How can a small protein hold on to a surface that mixes greasy side chains, exposed backbone and charged loops? It must cover the nonpolar patches without stranding polar groups away from water. The target here is a bacterial pyridine nucleotide-disulfide oxidoreductase, possibly just one domain of it, and the binder has 88 residues.

Target: MHDVFDYDCVIVGGGPAGIGMASVLQDLGMPRFTVLERSEVGATFLAWPEEMRLITPSFTSNAYGMMDLNAVALNTSPAYTLGTEHPTGLEYAKYLQVVSYYKKLPVQTGVDVSEVIPEENGFRVVTSNGQLWTRQICMRSTG

Starting binder: GKLLFDIDIISVDKDNNVLTFKVEVYDEDYIVYEMTFYVKYDDDDEEFDVDDFKDEIKKKAKDFSDDSPELFFFLILKLFALIFKKNN

The predicted pose of the binder on its target:
Amino acid sequence: MHDVFDYDCVIVGGGPAGIGMASVLQDLGMPRFTVLERSEVGATFLAWPEEMRLITPSFTSNAYGMMDLNAVALNTSPAYTLGTEHPTGLEYAKYLQVVSYYKKLPVQTGVDVSEVIPEENGFRVVTSNGQLWTRQICMRSTG
Amino acid sequence: GKLLFDIDIISVDKDNNVLTFKVEVYDEDYIVYEMTFYVKYDDDDEEFDVDDFKDEIKKKAKDFSDDSPELFFFLILKLFALIFKKNN
Repeated sequence: MHDVFDYDCVIVGGGPAGIGMASVLQDLGMPRFTVLERSEVGATFLAWPEEMRLITPSFTSNAYGMMDLNAVALNTSPAYTLGTEHPTGLEYAKYLQVVSYYKKLPVQTGVDVSEVIPEENGFRVVTSNGQLWTRQICMRSTG
Repeated sequence: GKLLFDIDIISVDKDNNVLTFKVEVYDEDYIVYEMTFYVKYDDDDEEFDVDDFKDEIKKKAKDFSDDSPELFFFLILKLFALIFKKNN
């Protein structure tokens, strides 16, 4: 049994799902977690063509949180942060980066995860910066 | 437009006690959010039943989709974070 873990949870990918999960884990008081992102927060959206926009409209949130359908965190709104109902990829990546910075989410950029190996009580994660152990892991599928 | 949600139970690896499931969120025909969860469970823990967990996830997803689809992504992430915290 491997009882020494670097993290309770590792999130692989700094896209909207990863940043949203990190925000939730922080709000719930998860003791030790991190996001591992191979390049930069929102990288997938940075690669969008300039004319491409989110189709689902963004609206400013009210006092009870995420009425903005494109928001990834409570009390945040792409509409408020960006001033647009249909952000471009660049704009949405900026929103994700602002959320990450504002909430001080534990994101490690430049870390590429190549393997996730189940062990008795957790996972061994092989990265470009070495290996680490975590109790739980979630990740964006690479297509 | 409206965000659409899909949850797929990928596998149960009984040798390693890992339940794998994927959540996908669509804006029309393209995926906006996706996350695969690898949940390590203890088969000696008689309170944890993989089949009950699968049913609970499906029920939660359906309930959110039916009642408040614009909040579905956040509430699914909150549910999964609570599950991860419980299993740690």

Every structure and binding outcome here is computed, not measured. Each trial changes the parent, the best design so far. Changed residues are always the binder's, and the residues they contact are the target's. Because changes come in groups, the explanations are inferences.

## Trial 1

Q: Glu28 has no steady contact, Glu34 hydrogen-bonds to the backbone of target Ser141, and Lys78 rests on Val24. Do Glu28Leu, Glu34Gln and Lys78Pro give the target a stronger partner than the parent?

A: No, a weaker one is predicted, with no reliable placement on the target. Proline lacks a backbone NH and may disrupt the binder's second helix.

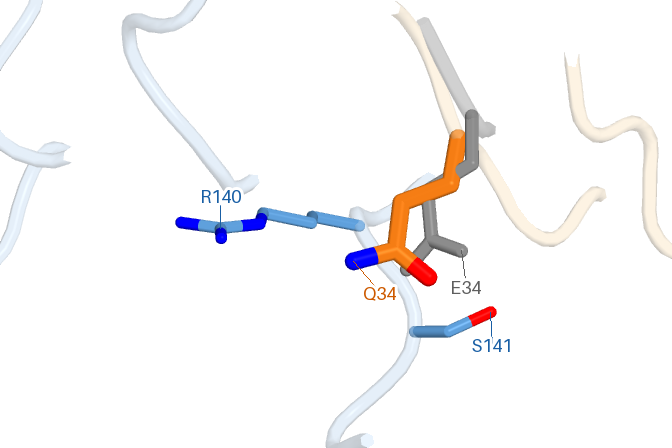
Glu34Gln beside target Arg140 and Ser141, with the old side chain gray, the new one orange and target residues blue. Dashes in these pictures mark polar contacts in a single prediction; only those that persist from model to model count as bonds in the text.

## Trial 2

Q: Tyr38 lies against target Phe123, Ile137 and Met139, Leu77 against Gly20 and Met21, and Lys85 hydrogen-bonds to the Leu28 backbone. Predict the consequence of Tyr38Asp, Leu77Val and Lys85Trp for target engagement.

A: Probably weaker engagement. No dependable complex emerges. Aspartate would bring charge into a nonpolar patch, and valine is shorter than leucine and less suited to helices.

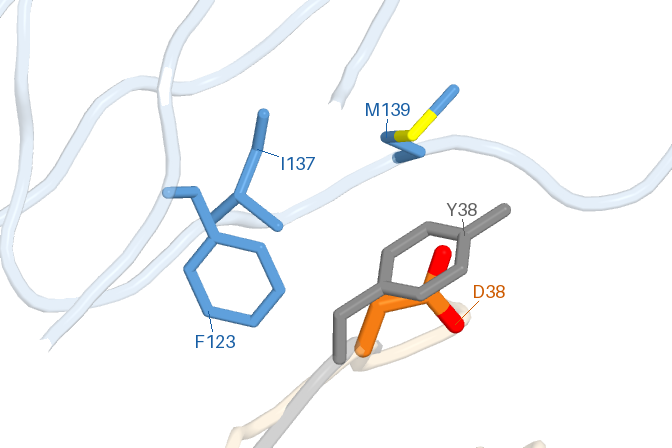
Tyr38Asp with target Phe123, Ile137 and Met139.

## Trial 3

Q: Asp27 hydrogen-bonds to target Thr56, Glu34 to Ser141, and Phe80 grazes Met21. Suppose Asp27Glu, Glu34Met and Phe80Leu were present. Would the binder be poorer?

A: Yes, a poorer one is predicted, and its position is uncertain. Both hydrogen bonds could be disturbed, but the contacts do not identify a cause.

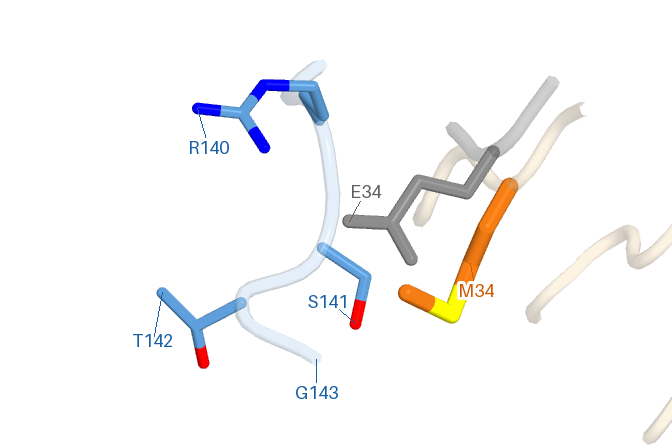
Glu34Met near target Arg140, Ser141 and Thr142.

## Trial 4

Q: Lys40 hydrogen-bonds to the backbone of target Glu119 and Glu120. Phe84 contacts Cys9 and Gln136, which Asn87 also brushes. Indicate whether Lys40Ile, Phe84Ile and Asn87Asp raise, lower or preserve binding.

A: They lower predicted binding and leave no convincing arrangement. Isoleucine's side chain cannot donate hydrogen bonds as lysine's does, which may release that target loop.

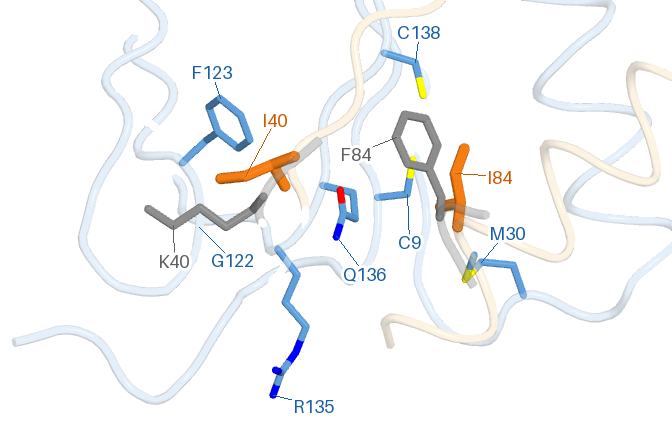
Lys40Ile and Phe84Ile with target Cys9, Gly122, Phe123 and Gln136.

## Trial 5

Q: Lys22 skims target Ser141, Lys40 holds the Glu119 loop, and Phe73 lightly touches Pro16, Ala17 and Val72. Do Lys22Arg, Lys40Leu and Phe73Leu make a stronger partner?

A: No, a weaker one is expected, and the model cannot place it confidently. Position 40 again loses its charged tip, the likeliest cost.

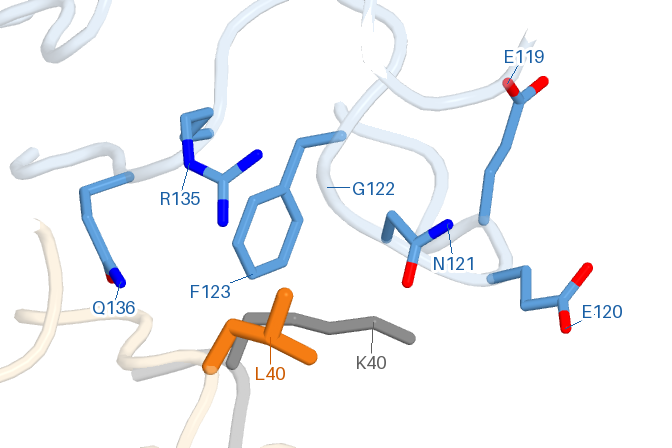
Lys40Leu beside target residues Glu119 through Phe123.

## Trial 6

Q: Asp27 bonds to target Thr56, Lys40 to the Glu119 loop, and Phe74 leans on Met66. Predict how Asp27Glu, Lys40Leu and Phe74Ile affect engagement.

A: Probably weaker engagement, without a trustworthy pose. The lysine is again a suspect, though Asp27Glu has also appeared in a weaker design. The starting binder remains the parent.

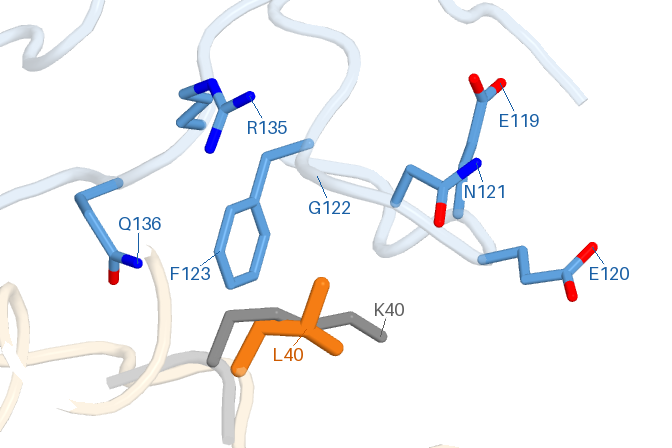
Lys40Leu with target Glu119, Glu120 and Gln136.

## Trial 7

Q: Asn16 contacts target Pro118, Tyr38 covers Phe123, Ile137 and Met139, and Phe74 meets Met66. With Asn16Phe, Tyr38Ile and Phe74Ile, would the binder be poorer?

A: No, a better one is predicted, and it becomes the parent. Phe16 reaches target Pro118 and Glu119. Ile38 keeps tyrosine's contacts, including backbone pairing with Ile137, while Ile74 has no steady partner. The binder shifts, bringing its Pro69 onto target Leu69 and its Glu70 onto target Leu74. Phenylalanine's broad face and isoleucine's preference for strands may both help.

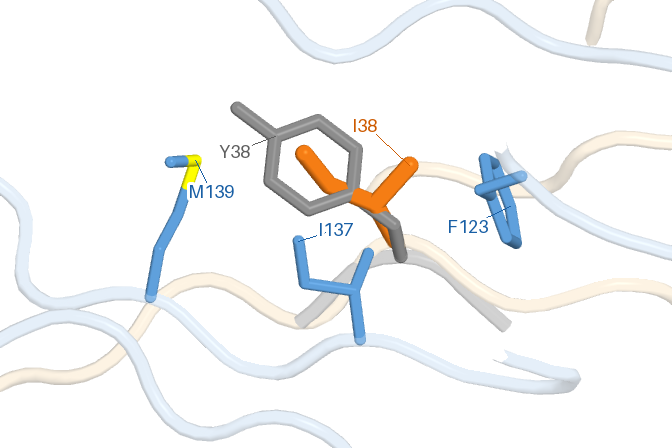
Tyr38Ile against target Phe123, Ile137 and Met139.

## Trial 8

Q: Thr36 pairs backbones with target Met139, while Ile7 and, in this parent, Lys85 have no steady contact. Indicate whether Ile7Leu, Thr36Glu and Lys85Met raise, lower or preserve binding.

A: They raise predicted binding and are carried forward. The pose shifts, and Glu36 pairs backbones with target Arg140 and forms a salt bridge to it. Met85 settles on Leu28 and Met30, while Leu7 stays off the interface. Matching charge at one site and flexible nonpolar packing at another plausibly share the credit.

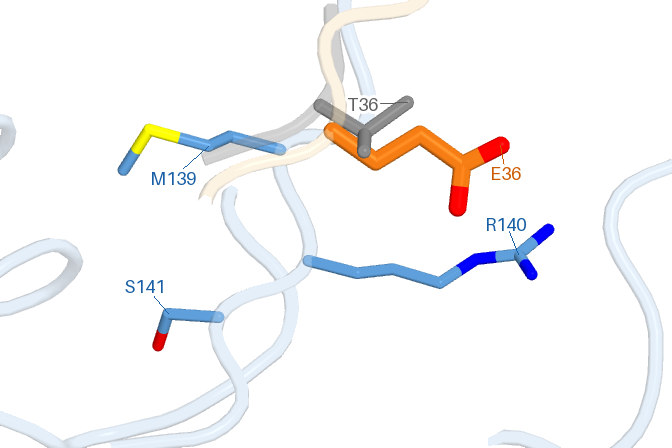
Thr36Glu beside target Met139, Arg140 and Ser141.

## Trial 9

Q: Phe37 sits on target Met21 and Met139, Val39 grazes Gln136, and Pro69 now has no steady contact. Do Phe37Tyr, Val39Thr and Pro69Val make a stronger partner?

A: No, a far weaker one is predicted, with no reliable docking. Tyrosine may force a hydroxyl between the methionines, and losing proline may loosen a binder loop.

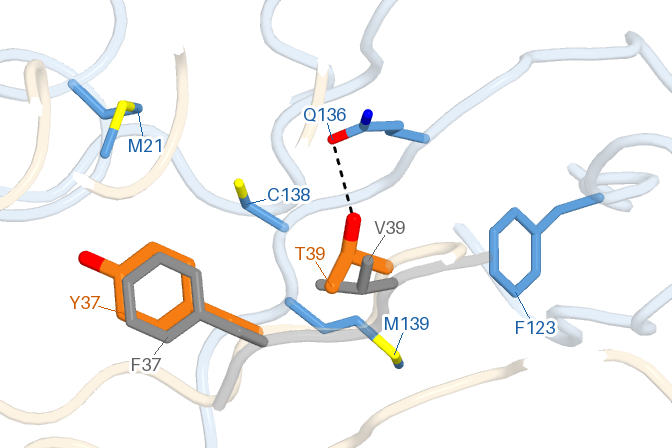
Phe37Tyr and Val39Thr with target Met21, Gln136 and Met139.

## Trial 10

Q: Leu71 brushes target Met67 and Leu74, Phe72 has no steady contact, and Leu77 covers Gly20 and Met21. Predict the consequence of Leu71Val, Phe72Ser and Leu77Ser for engagement.

A: Probably much weaker engagement. Val71 grazes target Leu69 and Ser72 rests on it, but Ser77 keeps only Gly20. Binder Phe73 and Lys78 also lose Ala17 and Leu28, respectively. Small serines likely leave gaps against the target helix or within the binder.

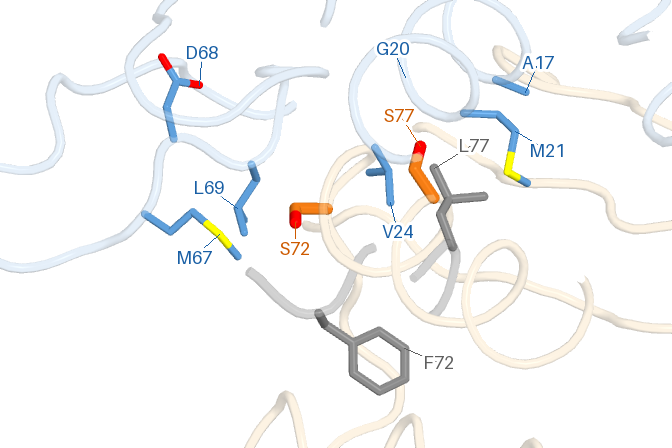
Leu77Ser and Phe72Ser near target Gly20, Met21 and Leu69.

## Trial 11

Q: Phe73 rests on target Ala17, Ile74 skims Val24 and Ala71, and Phe84 contacts Gln136 and Ile137. Would Phe73Ile, Ile74Leu and Phe84Glu make a poorer binder?

A: Yes, a much poorer one is predicted, and its placement is unresolved. Removing both rings may leave hollows, and glutamate would put charge beside nonpolar target Ile137.

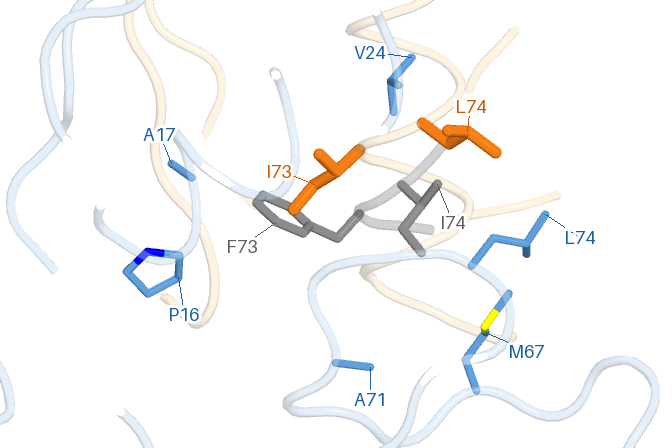
Ile74Leu and Phe73Ile with target Ala17, Val24 and Ala71.

## Trial 12

Q: Glu34 lies lightly against target Arg140, Ser141 and Thr142, Phe37 contacts Met21 and Met139, and Phe73 meets Ala17. Do Glu34Lys, Phe37Tyr and Phe73Tyr raise, lower or preserve binding?

A: They sharply lower predicted binding, and no credible complex forms. Lysine may repel target Arg140, and the new hydroxyls face nonpolar surroundings. Phe37Tyr has now accompanied two large losses, though never alone.

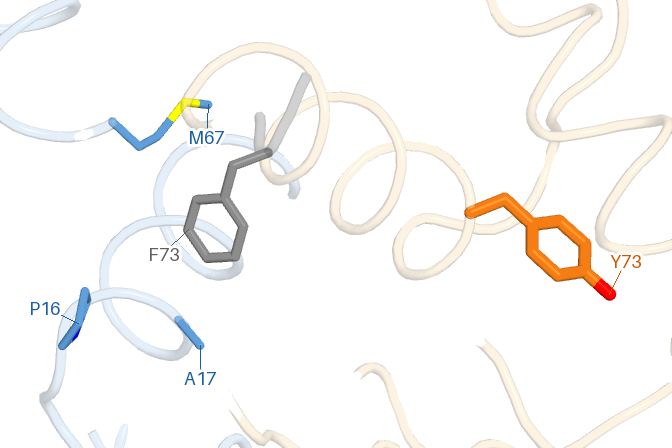
Phe73Tyr, laid onto the parent's pose, near target Pro16, Ala17 and Met67.

## Trial 13

Q: Ile31 has no steady contact, Ile38 rests on target Phe123, and Phe80 grazes Met21. Do Ile31Val, Ile38Leu and Phe80Trp make a stronger partner?

A: No, a far weaker one is predicted. Yet Leu38 adds target Ile137 and Met139, and Trp80 lies on Met21 and Cys138, while Val31 stays clear. The binder moves, losing backbone hydrogen bonds from Glu36 to target Arg140 and from Lys40 to Gln136. Bulky tryptophan may gain local packing at the expense of strand alignment.

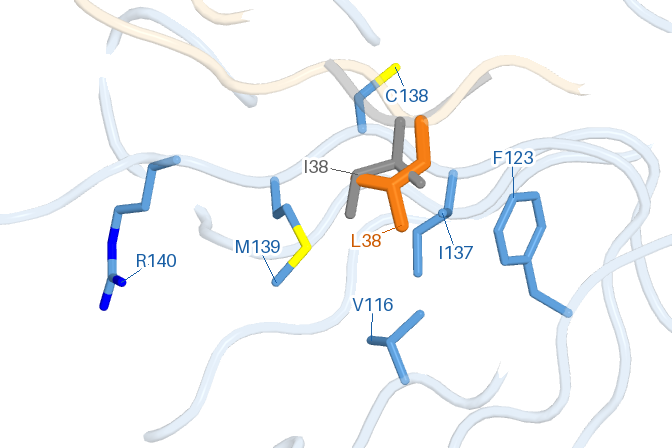
Ile38Leu among target Phe123, Ile137 and Met139.

## Trial 14

Q: Leu77 covers target Gly20 and Met21, Phe80 brushes Met21, and Leu82 meets Leu28. Predict how Leu77Glu, Phe80His and Leu82Phe affect engagement.

A: Probably much weaker engagement, with no secure pose. Glutamate and histidine would shed water to meet a greasy target helix that offers little hydrogen bonding in return.

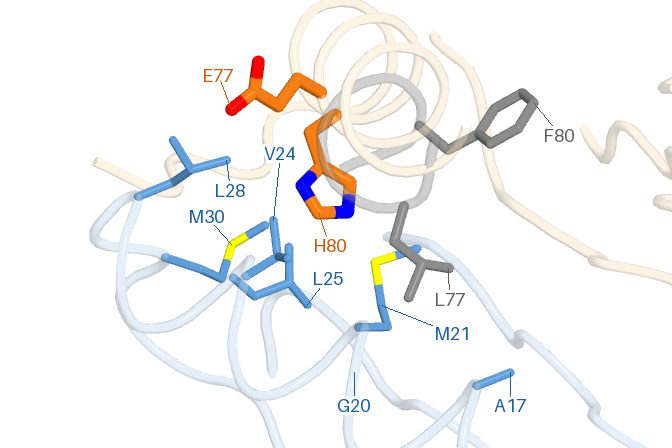
Leu77Glu and Phe80His, laid onto the parent's pose, facing target Gly20, Met21 and Val24.

## Trial 15

Q: Tyr30 has no steady contact, Leu82 presses on target Leu28, and Asn87 skims Gln136. Suppose Tyr30Glu, Leu82Ile and Asn87Gln were present. Would the binder be poorer?

A: Yes, a poorer one is expected. Glu30, Ile82 and Gln87 only graze target Ile55, Leu28 and Gln136, respectively, and binder Ala81 loses Leu25. Isoleucine branches closer to the backbone than leucine and may loosen the fit between helices.

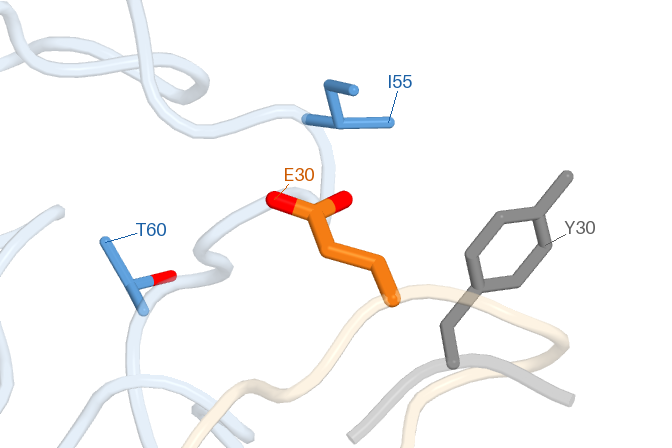
Tyr30Glu near target Ile55 and Thr60.

## Trial 16

Q: Lys40 bonds to the target's Glu119 loop and, through its backbone, to Gln136. Leu71 brushes Met67 and Leu74, and Asn87 brushes Gln136. Indicate whether Lys40Pro, Leu71Glu and Asn87Leu raise, lower or preserve binding.

A: They greatly lower predicted binding, leaving the pose uncertain. Proline has neither lysine's amine nor a backbone NH, so both attachments may fail.

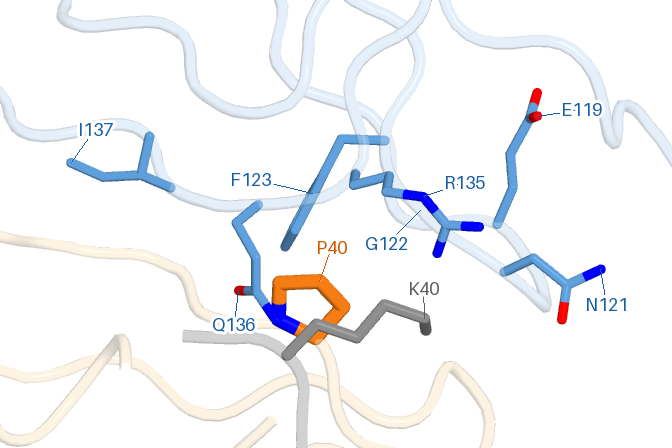
Lys40Pro, laid onto the parent's pose, with target Glu119, Gly122 and Gln136.

## Trial 17

Q: Tyr33 rests on target Pro16, Val39 grazes Gln136, and Glu70 grazes Met67. Do Tyr33His, Val39Leu and Glu70Gly make a stronger partner?

A: Yes, a stronger one is predicted, and it becomes the parent. His33 keeps target Pro16, Leu39 still skims Gln136, and Gly70 lightly touches Met67, Asp68 and Leu69. Binder Ala81 gains Met21. These small differences explain little, though removing a negative charge near target Asp68 may help.

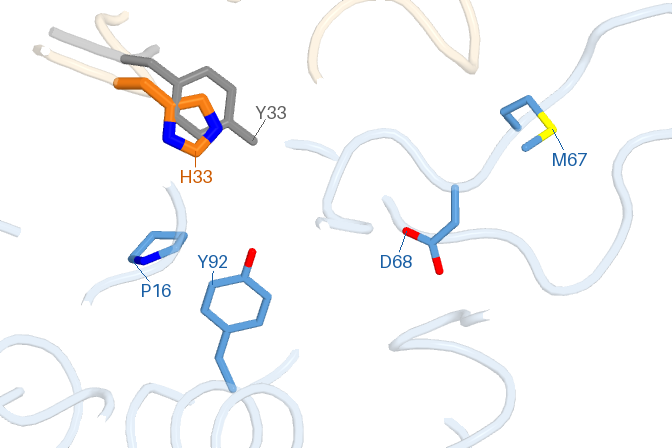
Tyr33His with target Pro16, Met67, Asp68 and Tyr92.

## Trial 18

Q: Asp27 hydrogen-bonds to target Thr56, Glu34 brushes Ser141, and Lys40 holds the Glu119 loop and Gln136. Predict the consequence of Asp27Phe, Glu34Ser and Lys40Arg for engagement.

A: Probably little change in engagement, so the parent stays. Phe27 trades its hydrogen bond for packing on target Ile55, Thr56, Pro57 and Leu69, and Ser34 skims Ser141 and Thr142. Arg40 bonds to the backbone of Glu119, Glu120 and Gly122 but loses Gln136. Binder Leu71 and Ala81 lose Met67 and Met21, respectively. Gains and losses may cancel, with arginine supplying the donors that nonpolar replacements lack.

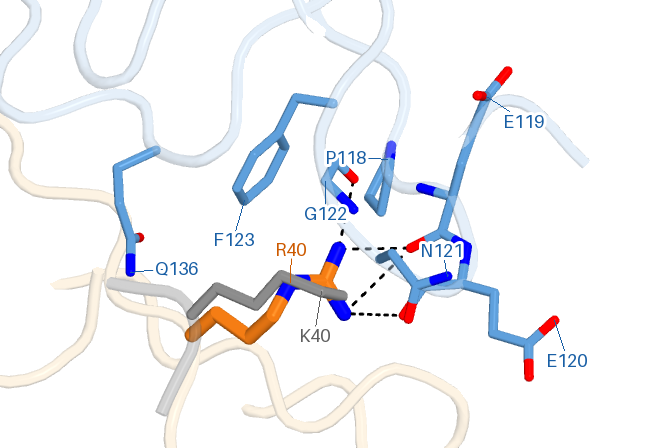
Lys40Arg beside target Glu119, Glu120, Gly122 and Gln136.

## What the target wants

The best design comes from trial 17 and carries the changes of trials 7, 8 and 17. It is predicted to bind far better than the starting design, with a confidently modelled interface.

Final binder: GKLLFDLDIISVDKDFNVLTFKVEVYDEDYIVHEMEFILKYDDDDEEFDVDDFKDEIKKKAKDFSDDSPGLFFILILKLFALIFMKNN

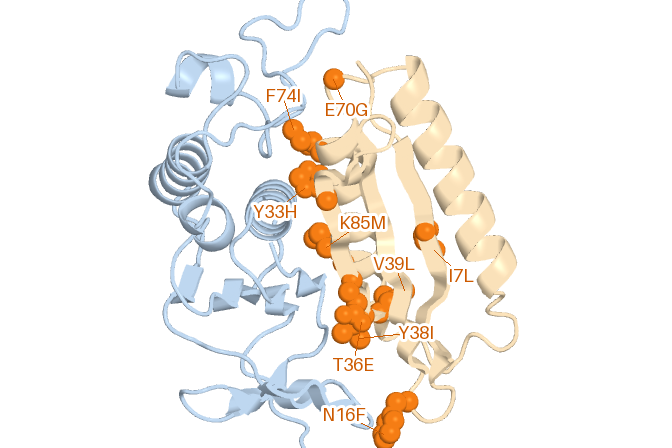
The final complex, with the target pale blue, the binder pale orange and side chains that differ from the start as orange spheres.

The predictions favor a binder strand that pairs with the target's backbone near Gln136 and Arg140. Along it, they favor Glu36 opposite target Arg140, Phe37 against Met139, Ile38 against Phe123 and Ile137, and a long, positive hydrogen-bond donor at position 40, lysine or arginine, for the Glu119 loop. Nearby, binder Phe16 covers target Pro118.

They also favor a largely nonpolar helix face against the target stretch from Ala17 to Met30, supplied by binder Phe73, Leu77, Ala81, Leu82 and Met85, with Phe84 beside target Gln136 and Cys138. Binder positions 27 and 34 look more negotiable.

The changes to avoid, each judged only in combination, are nonpolar residues at binder position 40, aspartate at 38, tyrosine at 37, smaller or polar residues at 77, extra bulk at 80 and proline within the helix. Added packing appears useful only when the strand's hydrogen bonds and the fit between helices survive it.